# Nanobody edits against a DUF2294 domain-containing protein

The target is a DUF2294 domain-containing protein from the Terrabacteria group.

Target sequence: MSKISIATEQLEKILSPKIKSIYKKQLEHQLSNISYRLFERTLVVILEGTVTPPEQLLKQSNCQQLAEQVRRAIDRIIQPQIKTTIEEAMNVKVIDFLSDTTIDTNRTAAIAIFEFHPKTDSDEK

Starting nanobody, numbered sequentially along the chain: QVQLVESGGGLVQAGGSLRLSCAASGSILIGNKIGWYRQAPGKQRELVAAIDPFDDINYADSVKGRFTLSRDNAKNTVYLQMNSLKPEDTAVYYCNVSGRHEYWGQGTQVTVSS

Computed backbone of the complex, before any changes:
């Protein structure tokens, strides 16, 4: 418990301001919460409140398919920036970045899988 | 920007103990391979101890049972407890953090007198 809590607090301090800034700058949108779980070489990030008001309006107006198209486009633009933020802030290489958004529950989940480096640069020769 | 600062080196009698510390800027200890290397004059740098991102620790055979690697993620610090020191442990000890990029400290001298 305490080791997990300490890692989560460190991740919140380092990552949350940067990720919130992406949404603020790109979409003028404020997230409600970001949660982190780190285990082995995997980081799970849960972003609450990622669905924007125009998307909610489209869903409410029986334009479900268009809302989904808009969401896919937003995610394609935003998620690489989240991946890069994680790589730079944690000094890790992300070999897989998987994400999806549930519009109905206003939540985005992302999973970053880190590369495991069994050798140093000096050993590669 | 990442910086590693080693401390805790010095002169010690054979059989004595030292604790080395490596303080890292930022929170780069999570998810990175972290370790200590040493280099004696005229010799190649060698691994002393490293902890991988999965918390598995690997020690050089020459230090097993005498040295203990640990980390404190809240303080962004890695420690090397060196017990039962021998003159052959005399070297400059370097902290290394390896992930997307590799970072080295400036080194701290450990001298073990007989």
């Amino acid at each position: 418990m305490s080791k997990i809590s300490i890692a989560t607090e460190q991740l919140e301090k380092i990552l949350s301001p940067k990720i919130k800034s992406i949404y603020k700058k790109q979409l003028e949108h404020q997230l409600s919460n970001i949660s982190y779980r780190l285990f082995e070489r995997t980081l799970v990030v849960i972003l609450e409140g990622t669905v924007t008001p125009p998307e909610q309006l489209l869903k409410q107006s029986n334009c479900q398919q268009l809302a989904e198209q808009v969401r896919r486009a937003i995610d394609r633009i935003i998620q690489p920036q989240i991946k890069t933020t994680i790589e730079e802030a944690m000094n890790v290489k992300v070999i897989d970045f998987l994400s999806d958004t549930t519009i109905d529950t206003n939540r985005t989940a992302a999973i970053a899988i880190f590369e495991f480096h069994p050798k140093t640069d000096s050993d590669e020769k | 920007q990442v910086q590693l600062v080693e401390s805790g080196g010095g002169l010690v009698q054979a059989g004595g103990s030292l604790r080395l510390s490596c303080a890292a800027s930022g929170s780069i200890l999570i998810g990175n391979k972290i370790g200590w290397y040493r280099q004696a004059p005229g010799k190649q740098r060698e691994l002393v101890a490293a902890i991988d991102p999965f918390d598995d620790i690997n020690y050089a055979d020459s230090v097993k049972g005498r040295f203990t690697l640990s980390r404190d993620n809240a303080k962004n610090t890695v420690y090397l407890q060196m017990n039962s020191l021998k003159p052959e442990d005399t070297a400059v000890y370097y902290c290394n953090v390896s992930g997307r990029h590799e970072y080295w400290g400036q080194g701290t001298q450990v001298t073990v007198s007989s």

Nothing here was tested in the laboratory: the structures and the effects on binding are all model predictions, and whether any of these designs really binds is unknown.

1. Would you be able to tell whether N32→Q, in the binder's CDR1, damages the interface with the target? Yes, binding is predicted to suffer, so the starting design remains the incumbent. N32 packs against the target's N91 and hydrogen-bonds to it, and its side chain also hydrogen-bonds to the backbone of M90. Glutamine carries the same amide group, but the model cannot place it reliably. The likely problem is length: one extra carbon may spoil a close polar fit.

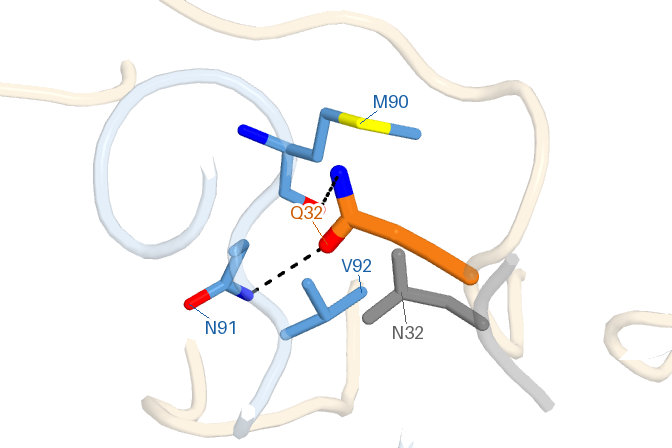
Close-up of N32→Q with the old side chain in gray, the new one in orange and target residues M90, N91 and V92 in blue. These views use one predicted model apiece and draw its polar contacts as dashes; the discussion ignores those that don't recur across predictions.

2. Does the I30→N variant, also changed in CDR1, bind the target less well than the incumbent? Yes, less well, by prediction, and the incumbent stays. I30 packs against the target's Q10, whereas N30 has no position the model is sure of. Asparagine is polar where isoleucine is greasy, so it probably gains less from being buried beside the target's helix.

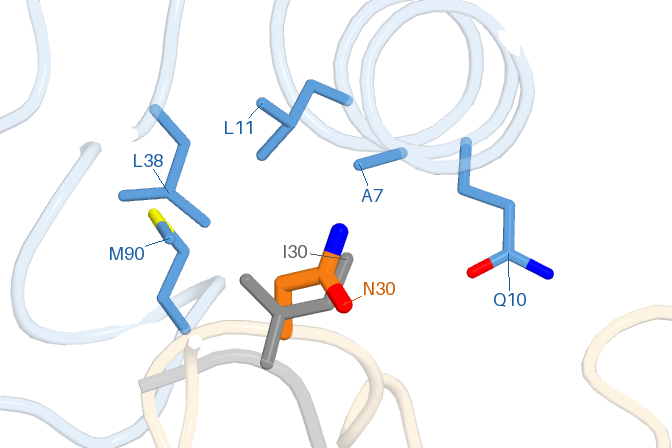
Close-up of I30→N with target residues A7, Q10, L11, L38 and M90.

3. Claim: the G31→T variant, another CDR1 edit, is a better binder than the incumbent. Agree or disagree? Agree: it is predicted to bind far better, and it becomes the new incumbent. G31 makes only slight contact with the target's V92. T31 packs against M90, V92 and F114, and its side chain hydrogen-bonds to the backbone of M90. The binder also resettles, with I28 now packing on L11 and I14 and pairing backbone to backbone with A89, while I30 gives up Q10. Threonine probably helps by supplying a side chain that is both greasy and polar where glycine has none.

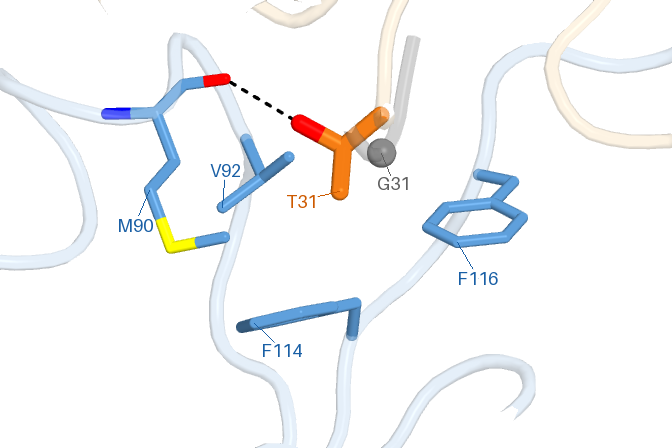
Close-up of G31→T with target residues M90, V92, F114 and F116.

4. How would binding to the target shift if the binder took on K33→H in CDR1, D56→T in CDR2 and H101→R in CDR3 together? It would probably not shift, so the incumbent stays. K33 only grazes T120 of the target, while H33 packs on H117 and K119 and its side chain hydrogen-bonds to the backbone of H117. Position 56 has no steady contact before or after, and residue 101 keeps its backbone hydrogen bond to N91 either way. The new histidine contacts bring no predicted gain, and the contacts do not say why.

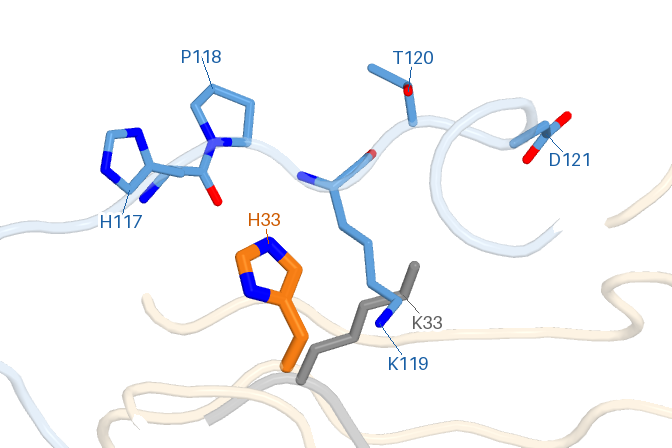
Close-up of K33→H with target residues H117, P118, K119, T120 and D121.

5. What verdict would you give the pair I28→Y, in CDR1, and G99→S, in CDR3, for binding the target? Strongly unfavourable; predicted binding falls far, and the incumbent stays. Y28 still packs on A7, Q10, L11 and I14 and keeps the backbone pairing with A89, but loses L15 and M90. S99 gains a side-chain hydrogen bond to the backbone of N91. Meanwhile the neighbouring R100 loses its salt bridge with the target's E87, which may be part of the cost. The two edits cannot be judged separately here.

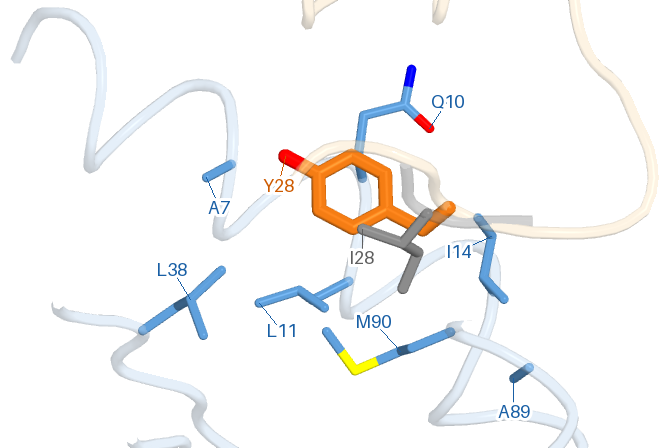
Close-up of I28→Y with target residues A7, Q10, L11, I14, L38, A89 and M90.

6. Would you be able to tell whether D52→S and F54→V, both in CDR2, damage the interface between binder and target? Yes, binding likely suffers, and the incumbent stays. Residue 52 has no steady target contact in either form. F54 packs on the target's F116, but V54 does not, presumably because valine is too small to reach. I28 also loses its contacts with L11, I14 and A89. Which edit is responsible remains open.

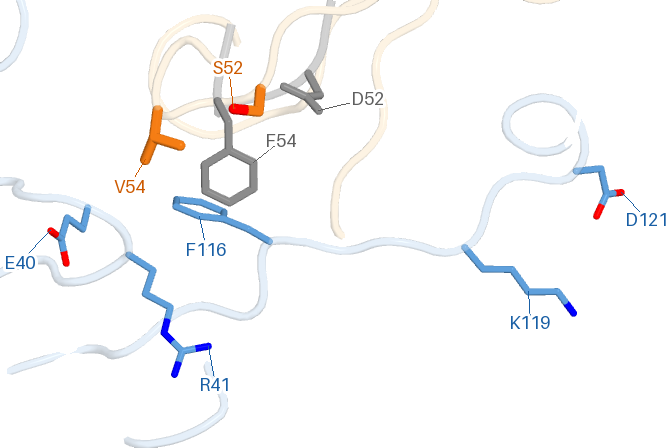
Close-up of F54→V and D52→S with target residues E40, R41, F116, K119 and D121.

7. Does the variant carrying I30→L and I34→M in CDR1, plus H101→R in CDR3, bind the target less well than the incumbent? No, about as well, by prediction, and the incumbent stays. L30 keeps I30's packing on A7 and L38 and adds L11. Residue 34 does not steadily touch the target, and R101 keeps the backbone hydrogen bond to N91. The pose shifts: S27 gains Q10 and I14, while I28 loses L11, I14 and A89. These gains and losses may roughly cancel.

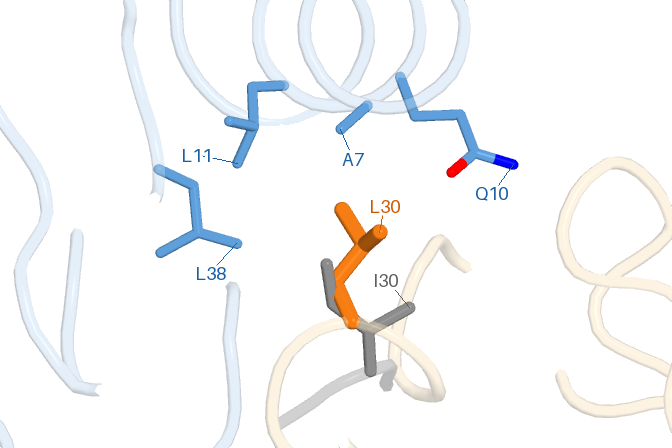
Close-up of I30→L with target residues A7, Q10, L11 and L38.

8. Claim: the variant with S27→L and K33→H in CDR1 and H101→R in CDR3 is a better binder than the incumbent. Agree or disagree? Agree, it is predicted to bind better, and it becomes the new incumbent. S27's side chain hydrogen-bonds to the backbone of A89; L27 gives that up and packs on N91. H33 packs on K119, and R101 keeps its backbone bond to N91. R100 gains a backbone hydrogen bond to N91 but no longer packs on E87. L27's larger greasy surface may help, though no edit is isolated.

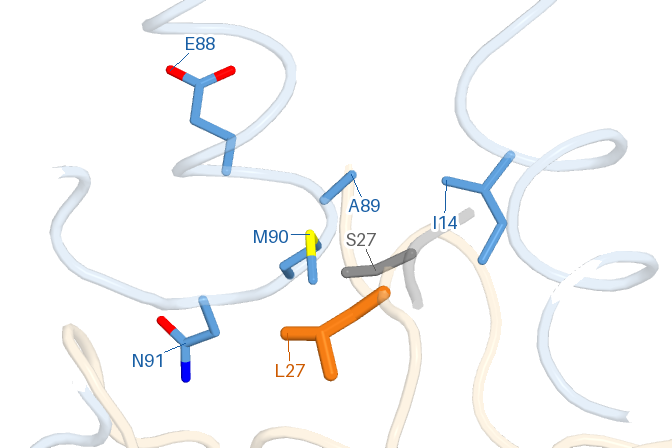
Close-up of S27→L with target residues I14, E88, A89, M90 and N91.

9. How would binding shift if the binder took on I34→V in CDR1 and D56→T in CDR2? It would probably strengthen, and this candidate becomes the new incumbent. Neither position steadily touches the target, before or after. The one recorded change is a loss, as T31 gives up packing on V92 and F114. The contacts therefore do not explain the gain, and it cannot be assigned to either edit.

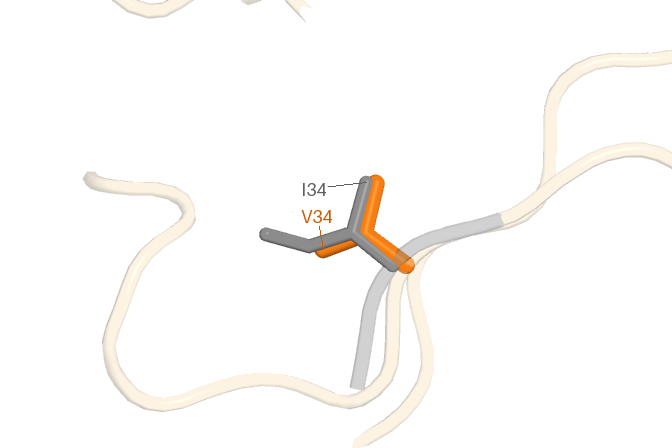
Close-up of I34→V, with no target residue close enough to be drawn.

10. What verdict would you give P53→N in CDR2 with S98→R and R100→G in CDR3? Strongly unfavourable; predicted binding falls far, and the incumbent stays. N53 still packs on F116 but loses P53's backbone hydrogen bond to K3. R98 gains a salt bridge with the target's D121. G100 keeps backbone hydrogen bonds to N91 but loses R100's salt bridge with E87 and its packing on E87, N91, V92 and H117. Losing that charged side chain probably costs more than R98 returns, though the edits came together.

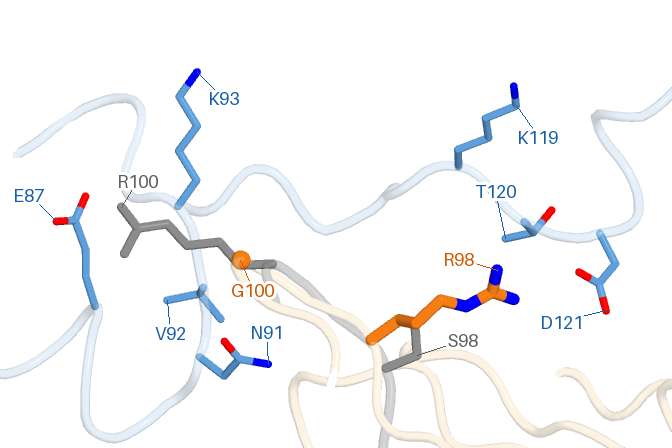
Close-up of R100→G and S98→R with target residues E87, N91, V92, K93, K119, T120 and D121.

11. Would you be able to tell whether F54→L, in CDR2, damages the interface? No, binding likely holds, at about the incumbent's level, and the incumbent stays. F54 packs on the target's F116, while the smaller L54 only grazes it. That contact between aromatic rings therefore seems to contribute little by itself.

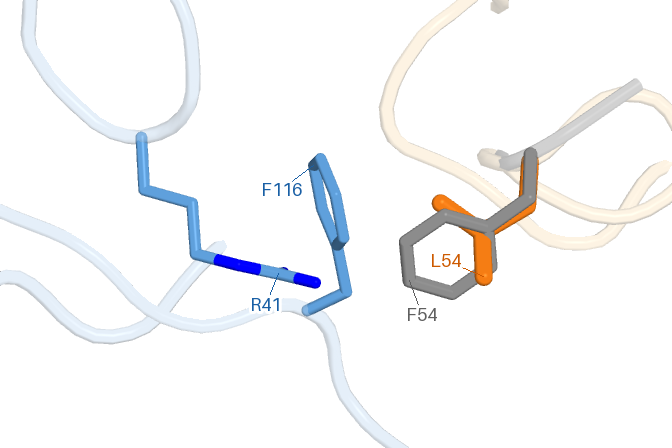
Close-up of F54→L with target residues R41 and F116.

12. Does the variant with G26→W and T31→Y, both at the CDR1 end of the binder, bind the target less well than the incumbent? Yes, far less well, by prediction, and the incumbent stays. W26 packs on A7 and Q10, and Y31 on K3, L38 and M90. But Y31 lacks T31's side-chain hydrogen bond to the backbone of M90, and I28 loses Q10, L11 and its backbone pairing with A89. Two bulky aromatics may be pushing the loop out of place; their shares cannot be separated.

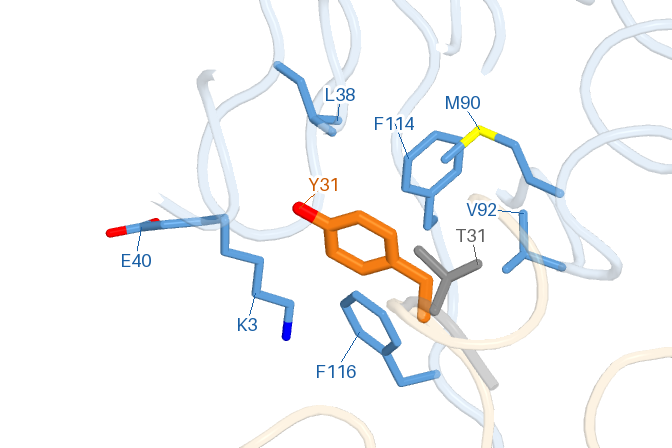
Close-up of T31→Y with target residues K3, L38, E40, M90, V92, F114 and F116.

13. Claim: the variant with N32→S in CDR1, P53→L in CDR2 and R100→Y in CDR3 is a better binder than the incumbent. Agree or disagree? Disagree; it is predicted to bind far worse, and the incumbent stays. The incumbent's N32 bonds with M90 and N91, P53 meets K3 and F116, and R100 holds E87, N91, V92 and H117. None of the three replacements can be placed with confidence. Tyrosine has no positive charge to offer E87, which may contribute, but the blame cannot be divided.

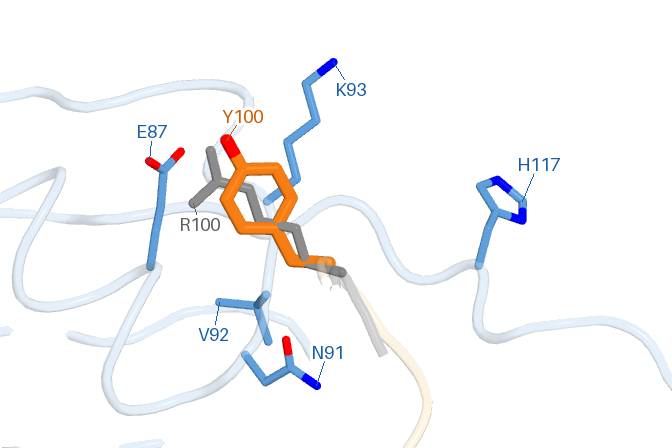
Close-up of R100→Y with target residues E87, N91, V92, K93 and H117.

14. How would binding shift if the binder took on L27→H in CDR1? It would likely weaken a great deal, and the incumbent stays. L27 packs on A89 and N91. H27 keeps N91 and gains a side-chain hydrogen bond to the backbone of A89, yet I28 loses Q10, while I30 and D55 both lose K3. A greasy side chain probably suits this spot better than a polar one, even one that finds a hydrogen bond.

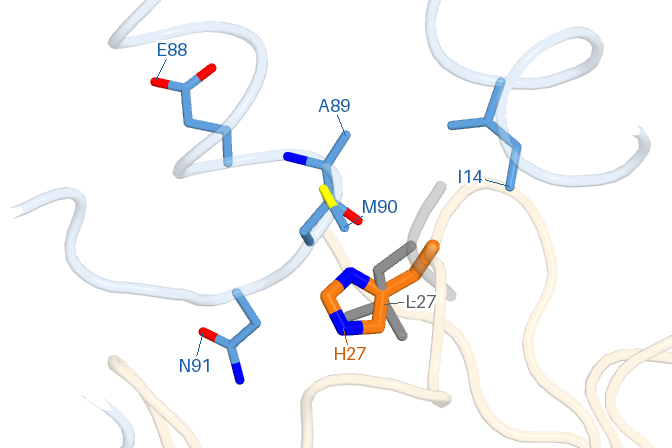
Close-up of L27→H with target residues I14, E88, A89, M90 and N91.

15. What verdict would you give I28→F in CDR1 with R100→S in CDR3? Unfavourable; predicted binding goes down, and the incumbent stays. F28 keeps I28's contacts with Q10, L11, A89 and M90 and adds A7 and L38. S100 keeps its backbone bonds to N91 but loses the salt bridge with E87 and the packing on V92 and H117. The lost charge pairing may well matter, but this pair alone cannot show which edit does the harm.

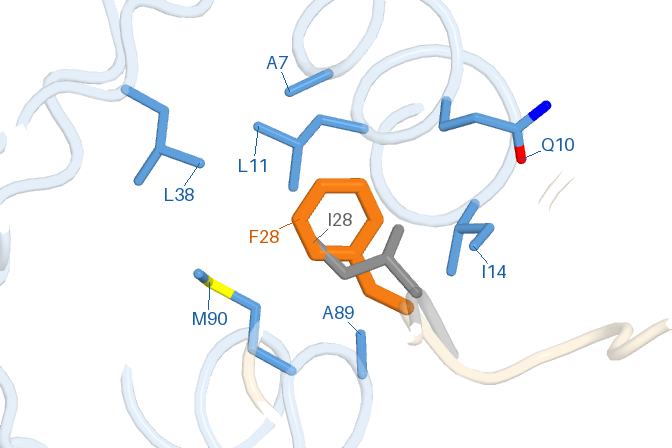
Close-up of I28→F with target residues A7, Q10, L11, I14, L38, A89 and M90.

16. Would you be able to tell whether P53→I in CDR2 and G99→N in CDR3 damage the interface? Yes, binding likely suffers badly, and the incumbent stays. I53 preserves both the backbone hydrogen bond to K3 and the packing on F116. N99 packs on N91 and its side chain hydrogen-bonds to the backbone of H117, but R100 loses its backbone bond to N91 and its packing on H117. A side chain at 99, where glycine has none, may be disturbing R100.

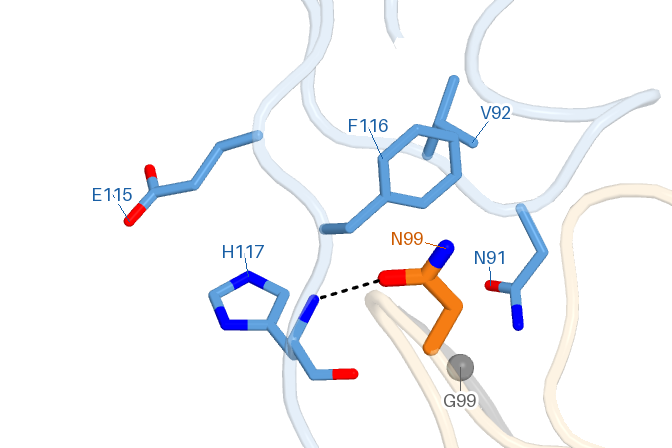
Close-up of G99→N with target residues N91, V92, E115, F116 and H117.

17. Does the variant with I28→F alone bind the target less well than the incumbent? Yes, less well, by prediction, and the incumbent stays. F28 again keeps every contact of I28 and adds A7 and L38, while N73 loses its packing on I6. The contact changes do not account for the drop; phenylalanine's bulk may simply fit poorly. This edit is enough to lower predicted binding without any change at R100.

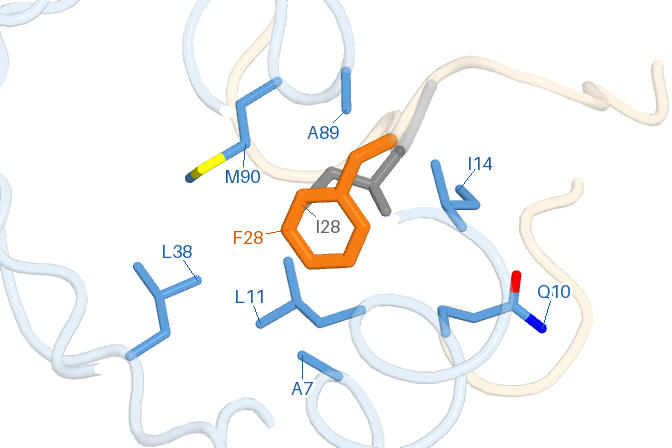
Close-up of I28→F with target residues A7, Q10, L11, I14, L38, A89 and M90.

18. Claim: the variant with G99→Y and Y103→R, both in CDR3, is a better binder than the incumbent. Agree or disagree? Disagree; it is predicted to bind far worse, and the incumbent stays. Y99 gains packing on V92, E115, F116 and H117, and hydrogen bonds to the backbone of the last three. R103, like Y103, only brushes N91. R100, however, loses its backbone hydrogen bonds to N91 and its packing on H117. Tyrosine's bulk probably displaces R100, though Y103→R came along too.

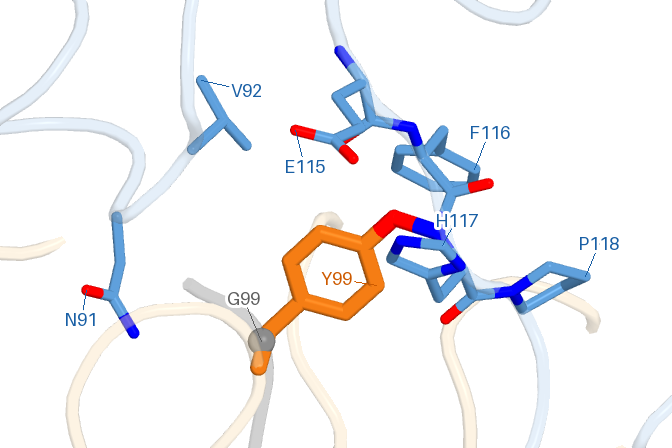
Close-up of G99→Y with target residues N91, V92, E115, F116, H117 and P118.

The overall best is the design from candidate 9, carrying S27→L, G31→T, K33→H, I34→V, D56→T and H101→R. It is predicted to bind far better than the starting design.

Final sequence: QVQLVESGGGLVQAGGSLRLSCAASGLILITNHVGWYRQAPGKQRELVAAIDPFDTINYADSVKGRFTLSRDNAKNTVYLQMNSLKPEDTAVYYCNVSGRREYWGQGTQVTVSS

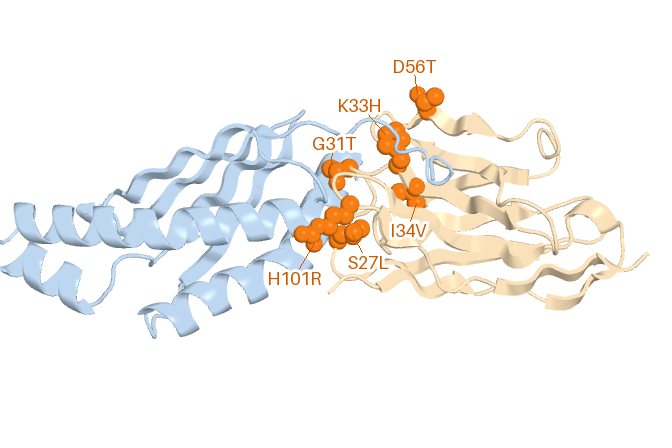
The whole final complex, with the target in pale blue, the binder in pale orange and the side chains that differ from the start as orange spheres.

What does this target want from a binder? The predictions favor a CDR1 that lays greasy side chains along the target's helix and polar ones against M90 and N91. Position 28 favors isoleucine, since phenylalanine alone lowers predicted binding. Position 30 favors a greasy residue: asparagine does worse, while leucine is tolerated in company. Position 27 favors leucine over histidine. Position 31 favors threonine, small but able to hydrogen-bond, clearly over glycine. Position 32 favors asparagine, as even glutamine does worse.

In CDR3, the predictions favor arginine at 100, facing the negative charge of E87, and glycine at 99. Every replacement tried at either position came in a weaker candidate, but always alongside another edit, so these lessons are less certain. The same doubt covers proline at 53. Position 54 is more forgiving, with leucine about equal to phenylalanine.

The benefits of H33, V34, T56 and R101 remain unassigned. What the predictions advise against is a polar side chain at 27 or 30, extra bulk at 28 and, more tentatively, any side chain at 99 or the loss of positive charge at 100. New contacts alone are a poor guide: several weaker candidates gained them.